# Mutating a nanobody against L-rhamnose mutarotase

The target was L-rhamnose mutarotase from Enterobacterales.

Target sequence: MIRKAFVMQVNPDAHEEYQRRHNPIWPELEAVLKSHGAHNYAIYLDKARNLLFAMVEIESEERWNAVASTDVCQRWWKYMTDVMPAKEGANKSPNAKKRLCK

Starting nanobody (VHH), numbered sequentially along the chain: DVQLVESGGGLVQAGGSLRVSCAASGRTFDILIMGWFRQAPGKEREFVAAIILTVDITYYADSVKGRFTISRDSAKNTVYLQMNSLKPEDTAVYYCAAILLYGGEIEVFGDDYDYWGQGTQVTVSS

Here is the predicted structure of the unmutated complex.
């Protein structure tokens, strides 16, 4: 198993909505993550700093990277755009290979 | 722009200790994460440790957990890597790296950090 850790931002006025959308996440998203070998996916919110800290264990990089190209992940990412900052000055838009669901 | 300068590398006997430092200068206000990577001859560069500067949350590679400690000087944009119980397999060039906060997703263990130092050699003799 490979450990992945991510740091993300949430909009200052969207903490409760972010948490609501993750309790629970869409069943189809959970199924896509499992079928691509993701385990123990956890996200913690630091409300004081609007930071999200995520950890996940994955079976392979290739299967993990393939999650981003799924229809479910693309729909989830679009759904989450109003609670998270737009990506600026970073890698390219939603089809970037490093973009992850969550 | 950010410049990173490592220092403190050298030769040390197995079982010994060494502390390396990384000083950040330039546009340092936006730095979110500073980390250490290492590359041994003939091997891929690998993650060693990282610290989230706003909250002092730390991450370690399994191979160094319990032996290495990342810390920072709260008054400076300087991070330290205290390396204890050193082994010959810790021999590598150690690189400091930094990620700025953009909005979007940052992969802590990945090696696509925004800025990199030139590296400092650590050699552990048996």
């Amino acid at each position: 198993m490979i450990r992945k850790a991510f740091v993300m931002q949430v909009n200052p006025d969207a903490h409760e909505e972010y948490q609501r959308r993750h309790n629970p996440i869409w069943p189809e998203l959970e199924a896509v993550l499992k079928s691509h070998g993701a385990h123990n996916y956890a996200i913690y919110l630091d409300k004081a700093r609007n930071l999200l800290f995520a950890m996940v264990e994955i079976e392979s990089e290739e299967r993990w990277n393939a999650v981003a190209s799924t229809d479910v992940c693309q729909r989830w990412w679009k759904y989450m755009t109003d609670v998270m900052p737009a990506k600026e000055g970073a890698n390219k838009s939603p089809n970037a290979k490093k973009r992850l669901c969550k | 722009d950010v410049q990173l300068v490592e220092s403190g590398g050298g030769l040390v006997q197995a079982g010994g200790s060494l502390r390396v430092s990384c000083a950040a200068s330039g546009r340092t206000f936006d730095i979110l994460i500073m980390g250490w990577f290492r590359q041994a001859p003939g091997k891929e560069r690998e993650f060693v440790a990282a610290i989230i500067l706003t909250v002092d949350i730390t991450y370690y590679a399994d191979s160094v957990k319990g032996r290495f400690t990342i810390s920072r000087d709260s008054a400076k944009n300087t991070v330290y890597l205290q390396m204890n119980s050193l082994k010959p397999e810790d021999t590598a060039v150690y690189y400091c790296a930094a990620i700025l906060l953009y909005g979007g997703e940052i992969e802590v263990f990945g090696d696509d950090y925004d800025y990199w130092g030139q590296g400092t050699q650590v050699t552990v003799s048996s």

All structures and binding outcomes here are computer predictions, not measurements.

## 1. V108F

V108, in the binder's CDR3, formed a backbone-to-backbone hydrogen bond with target A5 and rested against A5 and F6, both in a strand. Per the model, V108F bound more weakly than the parent (the best design so far, here the starting nanobody), and it was dropped.

The variant could not be placed on the target with confidence. Valine suits strand pairing, and a phenyl ring may have been too bulky to let the backbones meet.

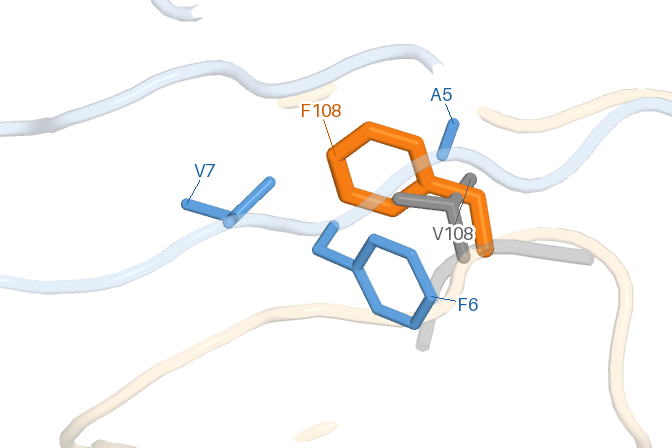
V108F laid onto the parent's pose near target A5, F6 and V7, with the old side chain gray, the new one orange and target residues blue. Dashes in these pictures mark polar contacts in a single prediction; some don't hold up in repeat predictions, and the text doesn't count them.

## 2. Y59I

In CDR2, the binder's Y59 lay against target A5. With Y59I, the binder ended up with weaker predicted binding, so tyrosine stayed.

Again no reliable pose emerged. Alanine barely protrudes from its strand, so covering it may take the reach and flat face of a ring, which isoleucine lacks.

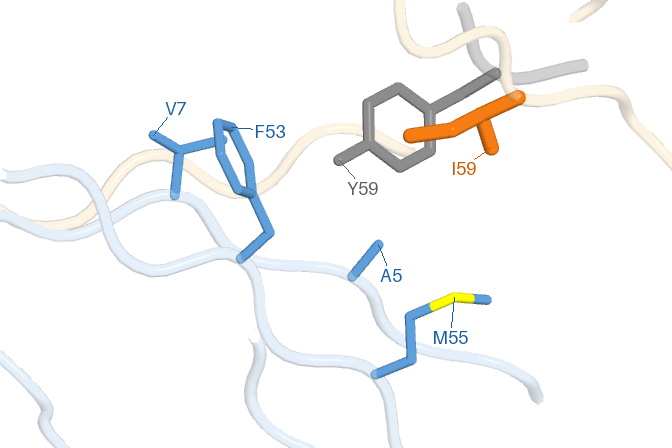
Y59I with target A5, V7, F53 and M55.

## 3. E107W

E107 in CDR3 touched target K4 and F6 and made a salt bridge with K4, though it also sat near the like-charged target E61. Given E107W, the variant was expected to fall far short of the parent in binding, and it was discarded.

The model found no convincing arrangement for the complex. Losing the charge may have mattered, as may wedging a large indole between binder residues 106 and 108, which both paired with the target's backbone.

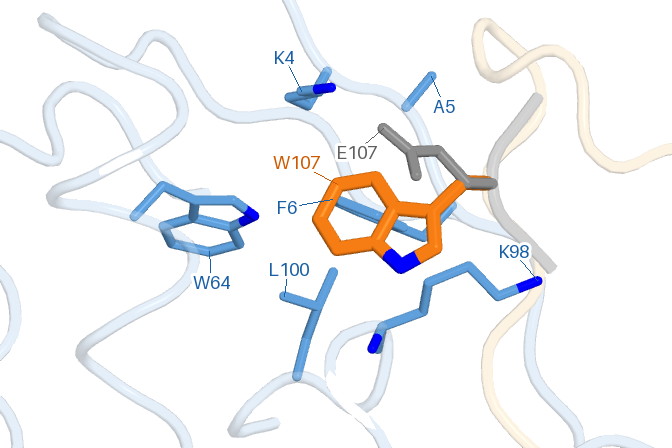
E107W laid onto the parent's pose, with target K4, A5, F6, W64, K98 and L100.

## 4. L101F

The CDR3 residue L101 leaned on target Q9. In silico, L101F left affinity about where it was, and the parent was kept.

The ring retained Q9 and also reached target L51. Elsewhere, binder T54 came to rest on target R49 while binder V55 left it, and binder E107 stopped packing against target K4. There seemed to be room for a larger hydrophobic group, but the gains and losses may have cancelled.

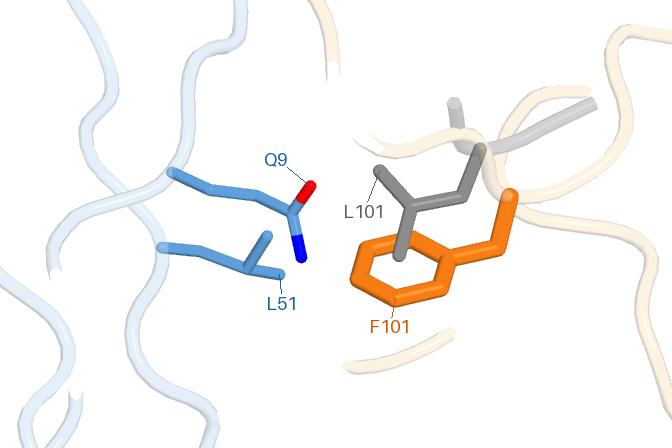
L101F with target Q9 and L51.

## 5. T54V

T54 in CDR2 had a backbone hydrogen bond to R49, in a target loop. The binder bearing T54V was predicted to engage the target about as tightly as the parent, and it was not adopted here.

Valine, which has a methyl in place of threonine's hydroxyl, packed against R49 instead of hydrogen bonding. The salt bridge from binder D112 to target K98 also disappeared. In this background, the exchange looked roughly even.

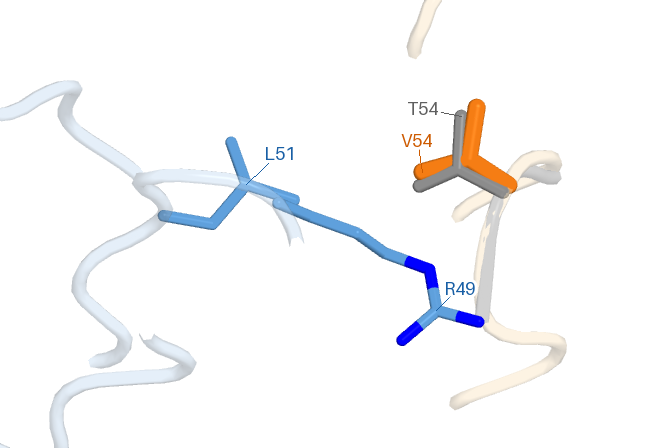
T54V with target R49 and L51.

## 6. V55E

Next along CDR2, V55 contacted target R49 and F53. Our calculations indicated that V55E was roughly neutral toward complex formation, so valine remained.

The glutamate kept F53 and formed a salt bridge with R49, but it also approached the acidic target D46. Binder E105 lost its hydrogen bond to the backbone of target L100. Where a target presents both charges side by side, repulsion can plausibly use up what a new salt bridge offers.

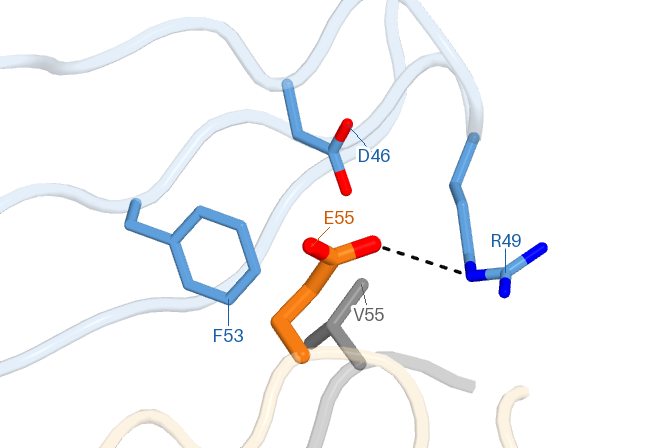
V55E with target D46, R49 and F53.

## 7. G103P

G103 in CDR3 only grazed target Q9 and the stretch comprising P85, A86, K87 and E88. Per the model, binding rose sharply after G103P, and this variant became the parent.

The proline settled against target P85 and A86. Binder L32 gained contact with target V7, and binder Y102 gained a backbone hydrogen bond to target Q9. Meanwhile binder E107 lost its packing and salt bridge with target K4, and binder D112 its bridge to target K98.

Glycine leaves a backbone flexible, whereas proline restricts it and adds a small nonpolar surface. It probably held CDR3 in a shape that fitted the target, which evidently outweighed the lost charge pairs.

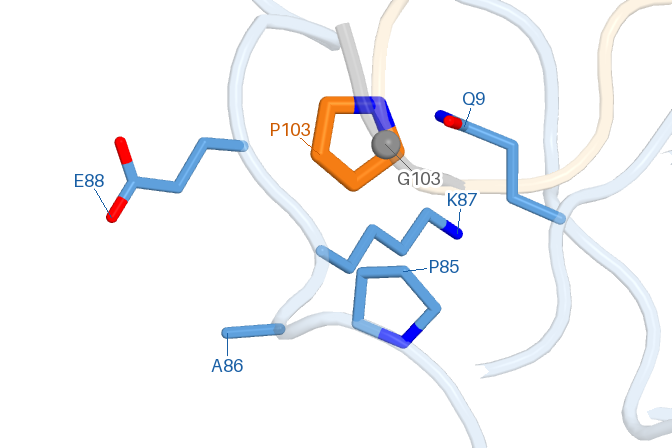
G103P with target Q9, P85, A86, K87 and E88.

## 8. P103Q

The binder's new P103 sat against the target loop at P85 and A86. With P103Q, predicted binding ended up much worse, so proline was retained.

Glutamine found no lasting partner, and the binder shifted. Its L32 left target V7 and its Y102 lost the hydrogen bond to target Q9, although its E107 regained the salt bridge with target K4. Since neither glycine nor glutamine matched proline, the benefit likely came from the ring's rigidity and fit, beyond simply having a side chain.

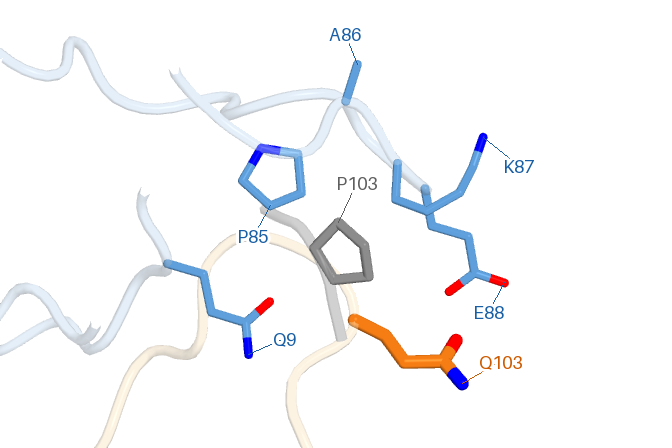
P103Q with target Q9, P85, A86, K87 and E88.

## 9. D112Y

In the G103P parent, D112 of CDR3 lay against target K97 and formed salt bridges with K97 and R99. Given D112Y, the variant was expected to roughly equal the parent in binding, and it was not carried forward.

The tyrosine rested on target N95 instead, while binder Y102 picked up target A90 and S93. Either the new packing compensated for the salt bridges, or they had contributed little.

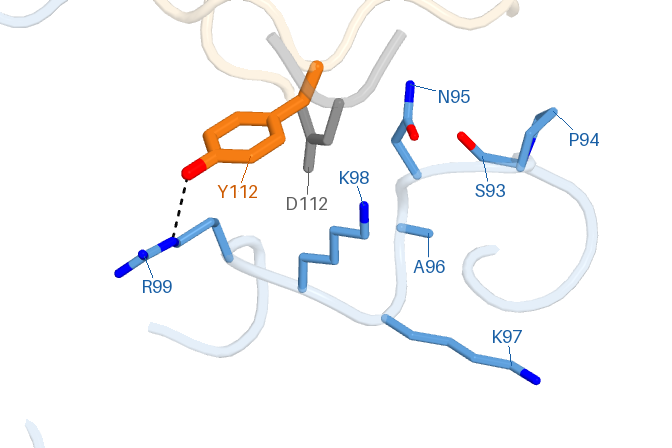
D112Y with target S93, P94, N95, A96, K97, K98 and R99.

## 10. D111T

The neighboring CDR3 residue, D111, had no consistent contact with the target. In silico, D111T did not appreciably alter affinity, and the parent stood.

Threonine likewise made no lasting contact, though binder Y102 now touched target K92. The charge at this position appeared dispensable.

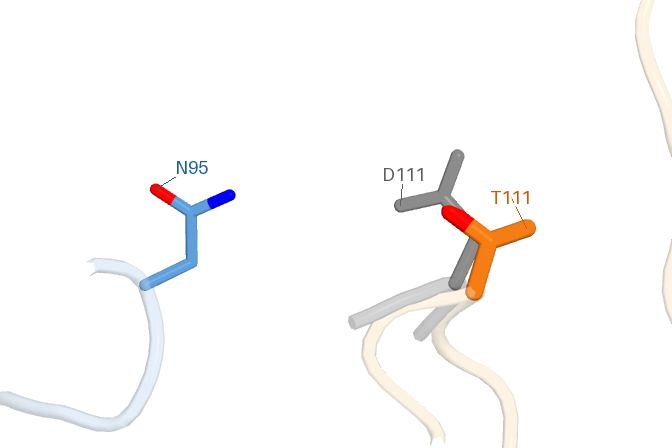
D111T with target N95.

## 11. D114Q

D114, late in CDR3, also lacked a stable partner on the target. The binder bearing D114Q was modelled as engaging the target less tightly than the parent, and it was set aside.

Glutamine made no persistent contact either, and binder E107 recovered its salt bridge to target K4. These contacts did not explain the decline. An indirect effect on the loop's shape or the binder's charge was possible.

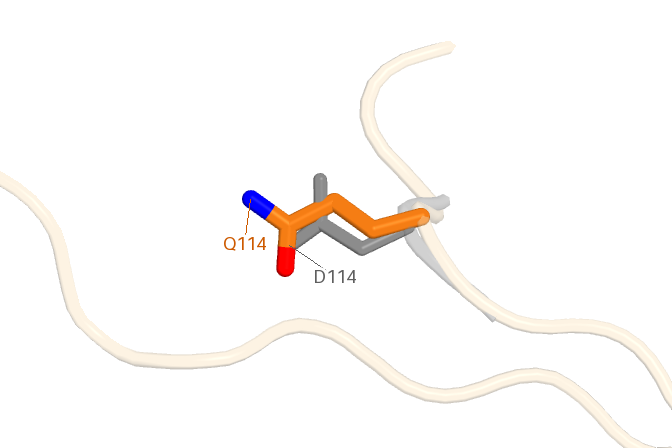
D114Q, with the parent laid onto the new pose and no target residue near enough to draw.

## 12. V108I

In this parent, binder V108 still hydrogen bonded backbone to backbone with target A5 and packed against it. Our calculations indicated that V108I disfavored complex formation, so valine stayed.

Isoleucine preserved the hydrogen bond and touched target A5, F6 and V7, while binder E105 gained contact with target K98. Touching more of the target was therefore no guarantee of a better prediction. Together with V108F, this suggested a snug site where even an extra methylene was too much.

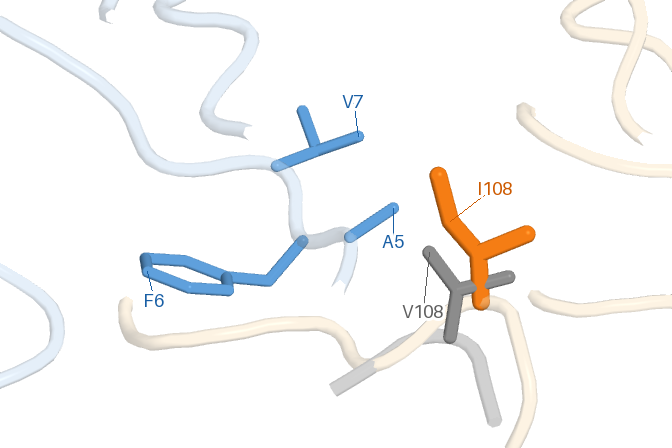
V108I with target A5, F6 and V7.

## 13. D111S

This variant returned to binder D111, which had no regular contact with the target. With D111S, predicted binding ended up about as good as before, and the mutation was not kept.

Serine also failed to engage the target. Aspartate, threonine and serine behaved alike, as one would expect of small polar residues at the interface's margin.

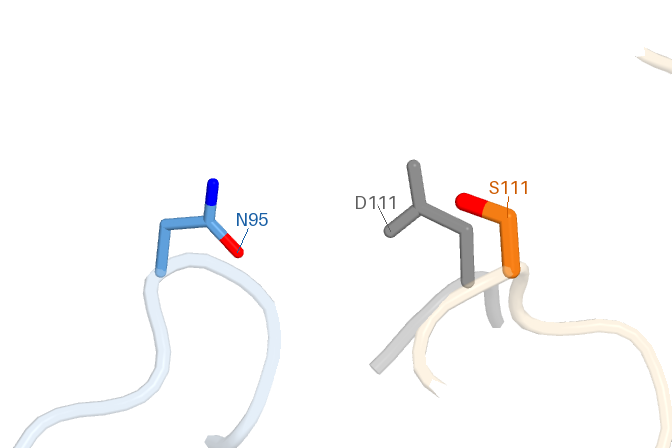
D111S with target N95.

## 14. T54V

T54V was tried again, now on the G103P parent, where binder T54 still had its backbone hydrogen bond to target R49. Given T54V, the variant was expected to surpass the parent in binding, and it became the new parent, carrying T54V/G103P.

As before, valine packed against R49, whose aliphatic stem can accommodate a nonpolar neighbor. This time no other contact was lost. The local change was the same as in variant 5, so the benefit apparently depended on the background, perhaps on a steadier CDR3.

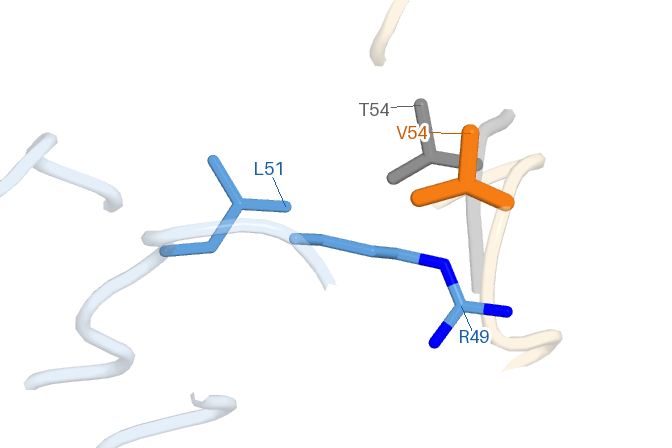
T54V in the G103P background, with target R49 and L51.

## 15. L32P

L32 in CDR1 had rested on target V7 since G103P was introduced. In silico, L32P lowered affinity greatly, and leucine was kept.

No trustworthy pose was obtained. Proline lacks leucine's reach and may also have distorted CDR1. Whether proline helps seems to depend on the backbone shape each site needs.

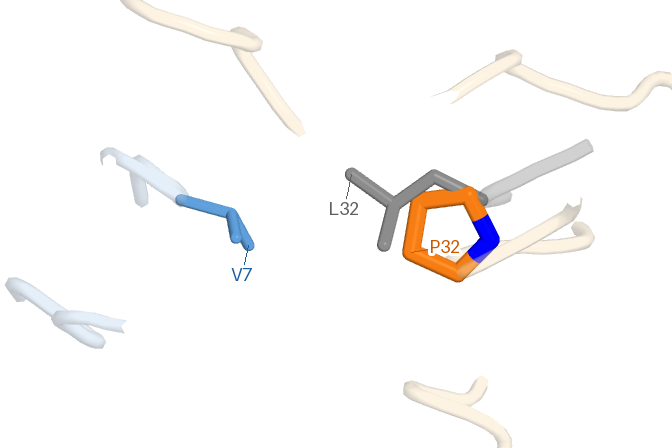
L32P with target V7.

## 16. I57P

I57 in CDR2 lay against the ring of target F53. The binder bearing I57P was predicted to hold the target less tightly than the parent, so isoleucine remained.

Proline only brushed F53. The likely cost was lost hydrophobic cover over that ring, possibly compounded by strain in the CDR2 backbone.

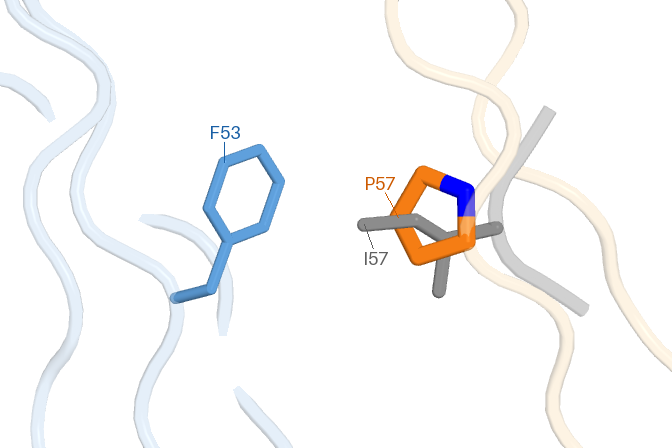
I57P with target F53.

## 17. D112T

In the T54V/G103P parent, binder D112 no longer had a consistent target contact. Our calculations indicated that D112T strongly disfavored complex formation, and it was dropped.

Threonine had no steady partner either, so the contacts offered no explanation. Tyrosine had been tolerated here in the previous parent, which argued against a simple need for negative charge. Threonine's branching next to the backbone may have disturbed CDR3, but that was only a guess.

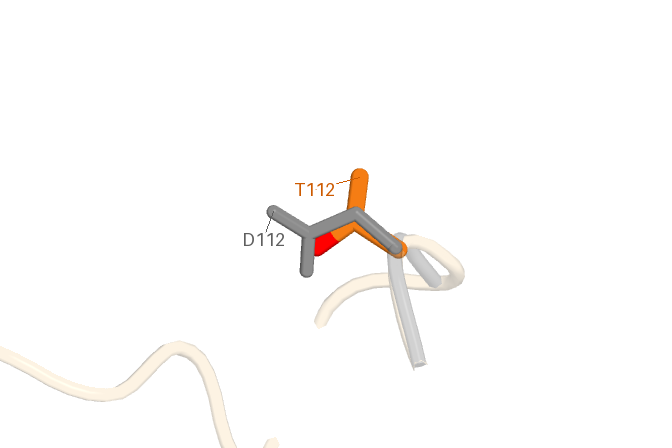
D112T, with the parent laid onto the new pose and no target residue within drawing range.

## 18. Y102R

Y102 in CDR3 made a backbone hydrogen bond to target Q9 and lay against target K92. Per the model, binding fell steeply after Y102R, and the parent was retained.

The binder moved, the arginine merely skimmed target V7, and binder L101 lost target Q9. An aromatic ring can lie along a lysine side chain, whereas arginine would bring a like charge toward K92. That may have helped dislodge this part of the loop.

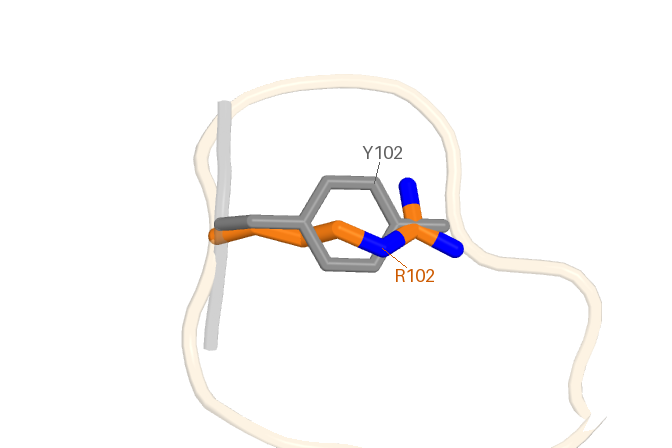
Y102R, with the parent laid onto the new pose and no target residue close enough to show.

## The resulting design and what this target wants

The best design overall was T54V/G103P. Its predicted binding was far better than the starting nanobody's, although confidence in the modelled interface was only moderate.

Final sequence: DVQLVESGGGLVQAGGSLRVSCAASGRTFDILIMGWFRQAPGKEREFVAAIILVVDITYYADSVKGRFTISRDSAKNTVYLQMNSLKPEDTAVYYCAAILLYPGEIEVFGDDYDYWGQGTQVTVSS

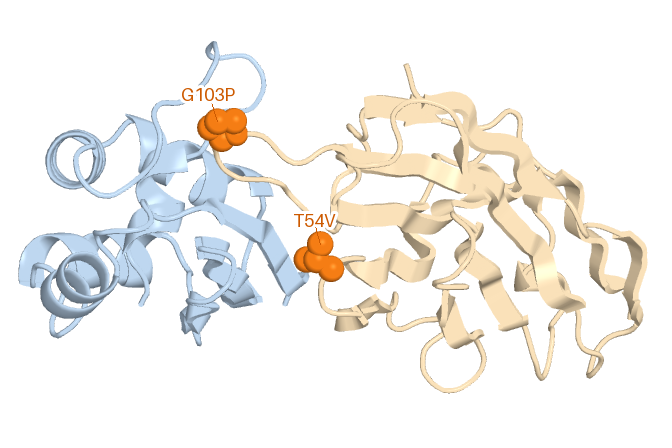
The final complex, with the target pale blue, the binder pale orange and the mutated side chains V54 and P103 as orange spheres.

The predictions favored a binder that paired with the target strand running from R3 to Q9. Binder I106 and V108 bonded to the backbones of target V7 and A5, and valine beat both larger residues at 108. Binder L32 on target V7 and Y59 on target A5 outperformed their replacements, as did E107, even though its salt bridge proved expendable. Binder F109 covered target R3 through A5, and E105 contacted target F6, M8, K87 and K98. Framework Y60 and D62 engaged target R3. These last four positions were never varied.

The largest predicted gain came from a rigid proline at binder 103, against target P85. Beside it, the model preferred tyrosine to arginine at 102 and accepted leucine or phenylalanine at 101. In CDR2 it favored nonpolar side chains, with I52, V54, V55 and I57 spread over target R49 and F53, though V54 helped only once P103 was present.

The predictions argued against extra bulk at binder 107 and 108, proline at 32 or 57, and positive charge at 102. An acid at 55, near target D46, bought nothing. Binder 111 tolerated small polar residues, but D112T and D114Q showed that a residue with no steady target contact was not necessarily safe to change.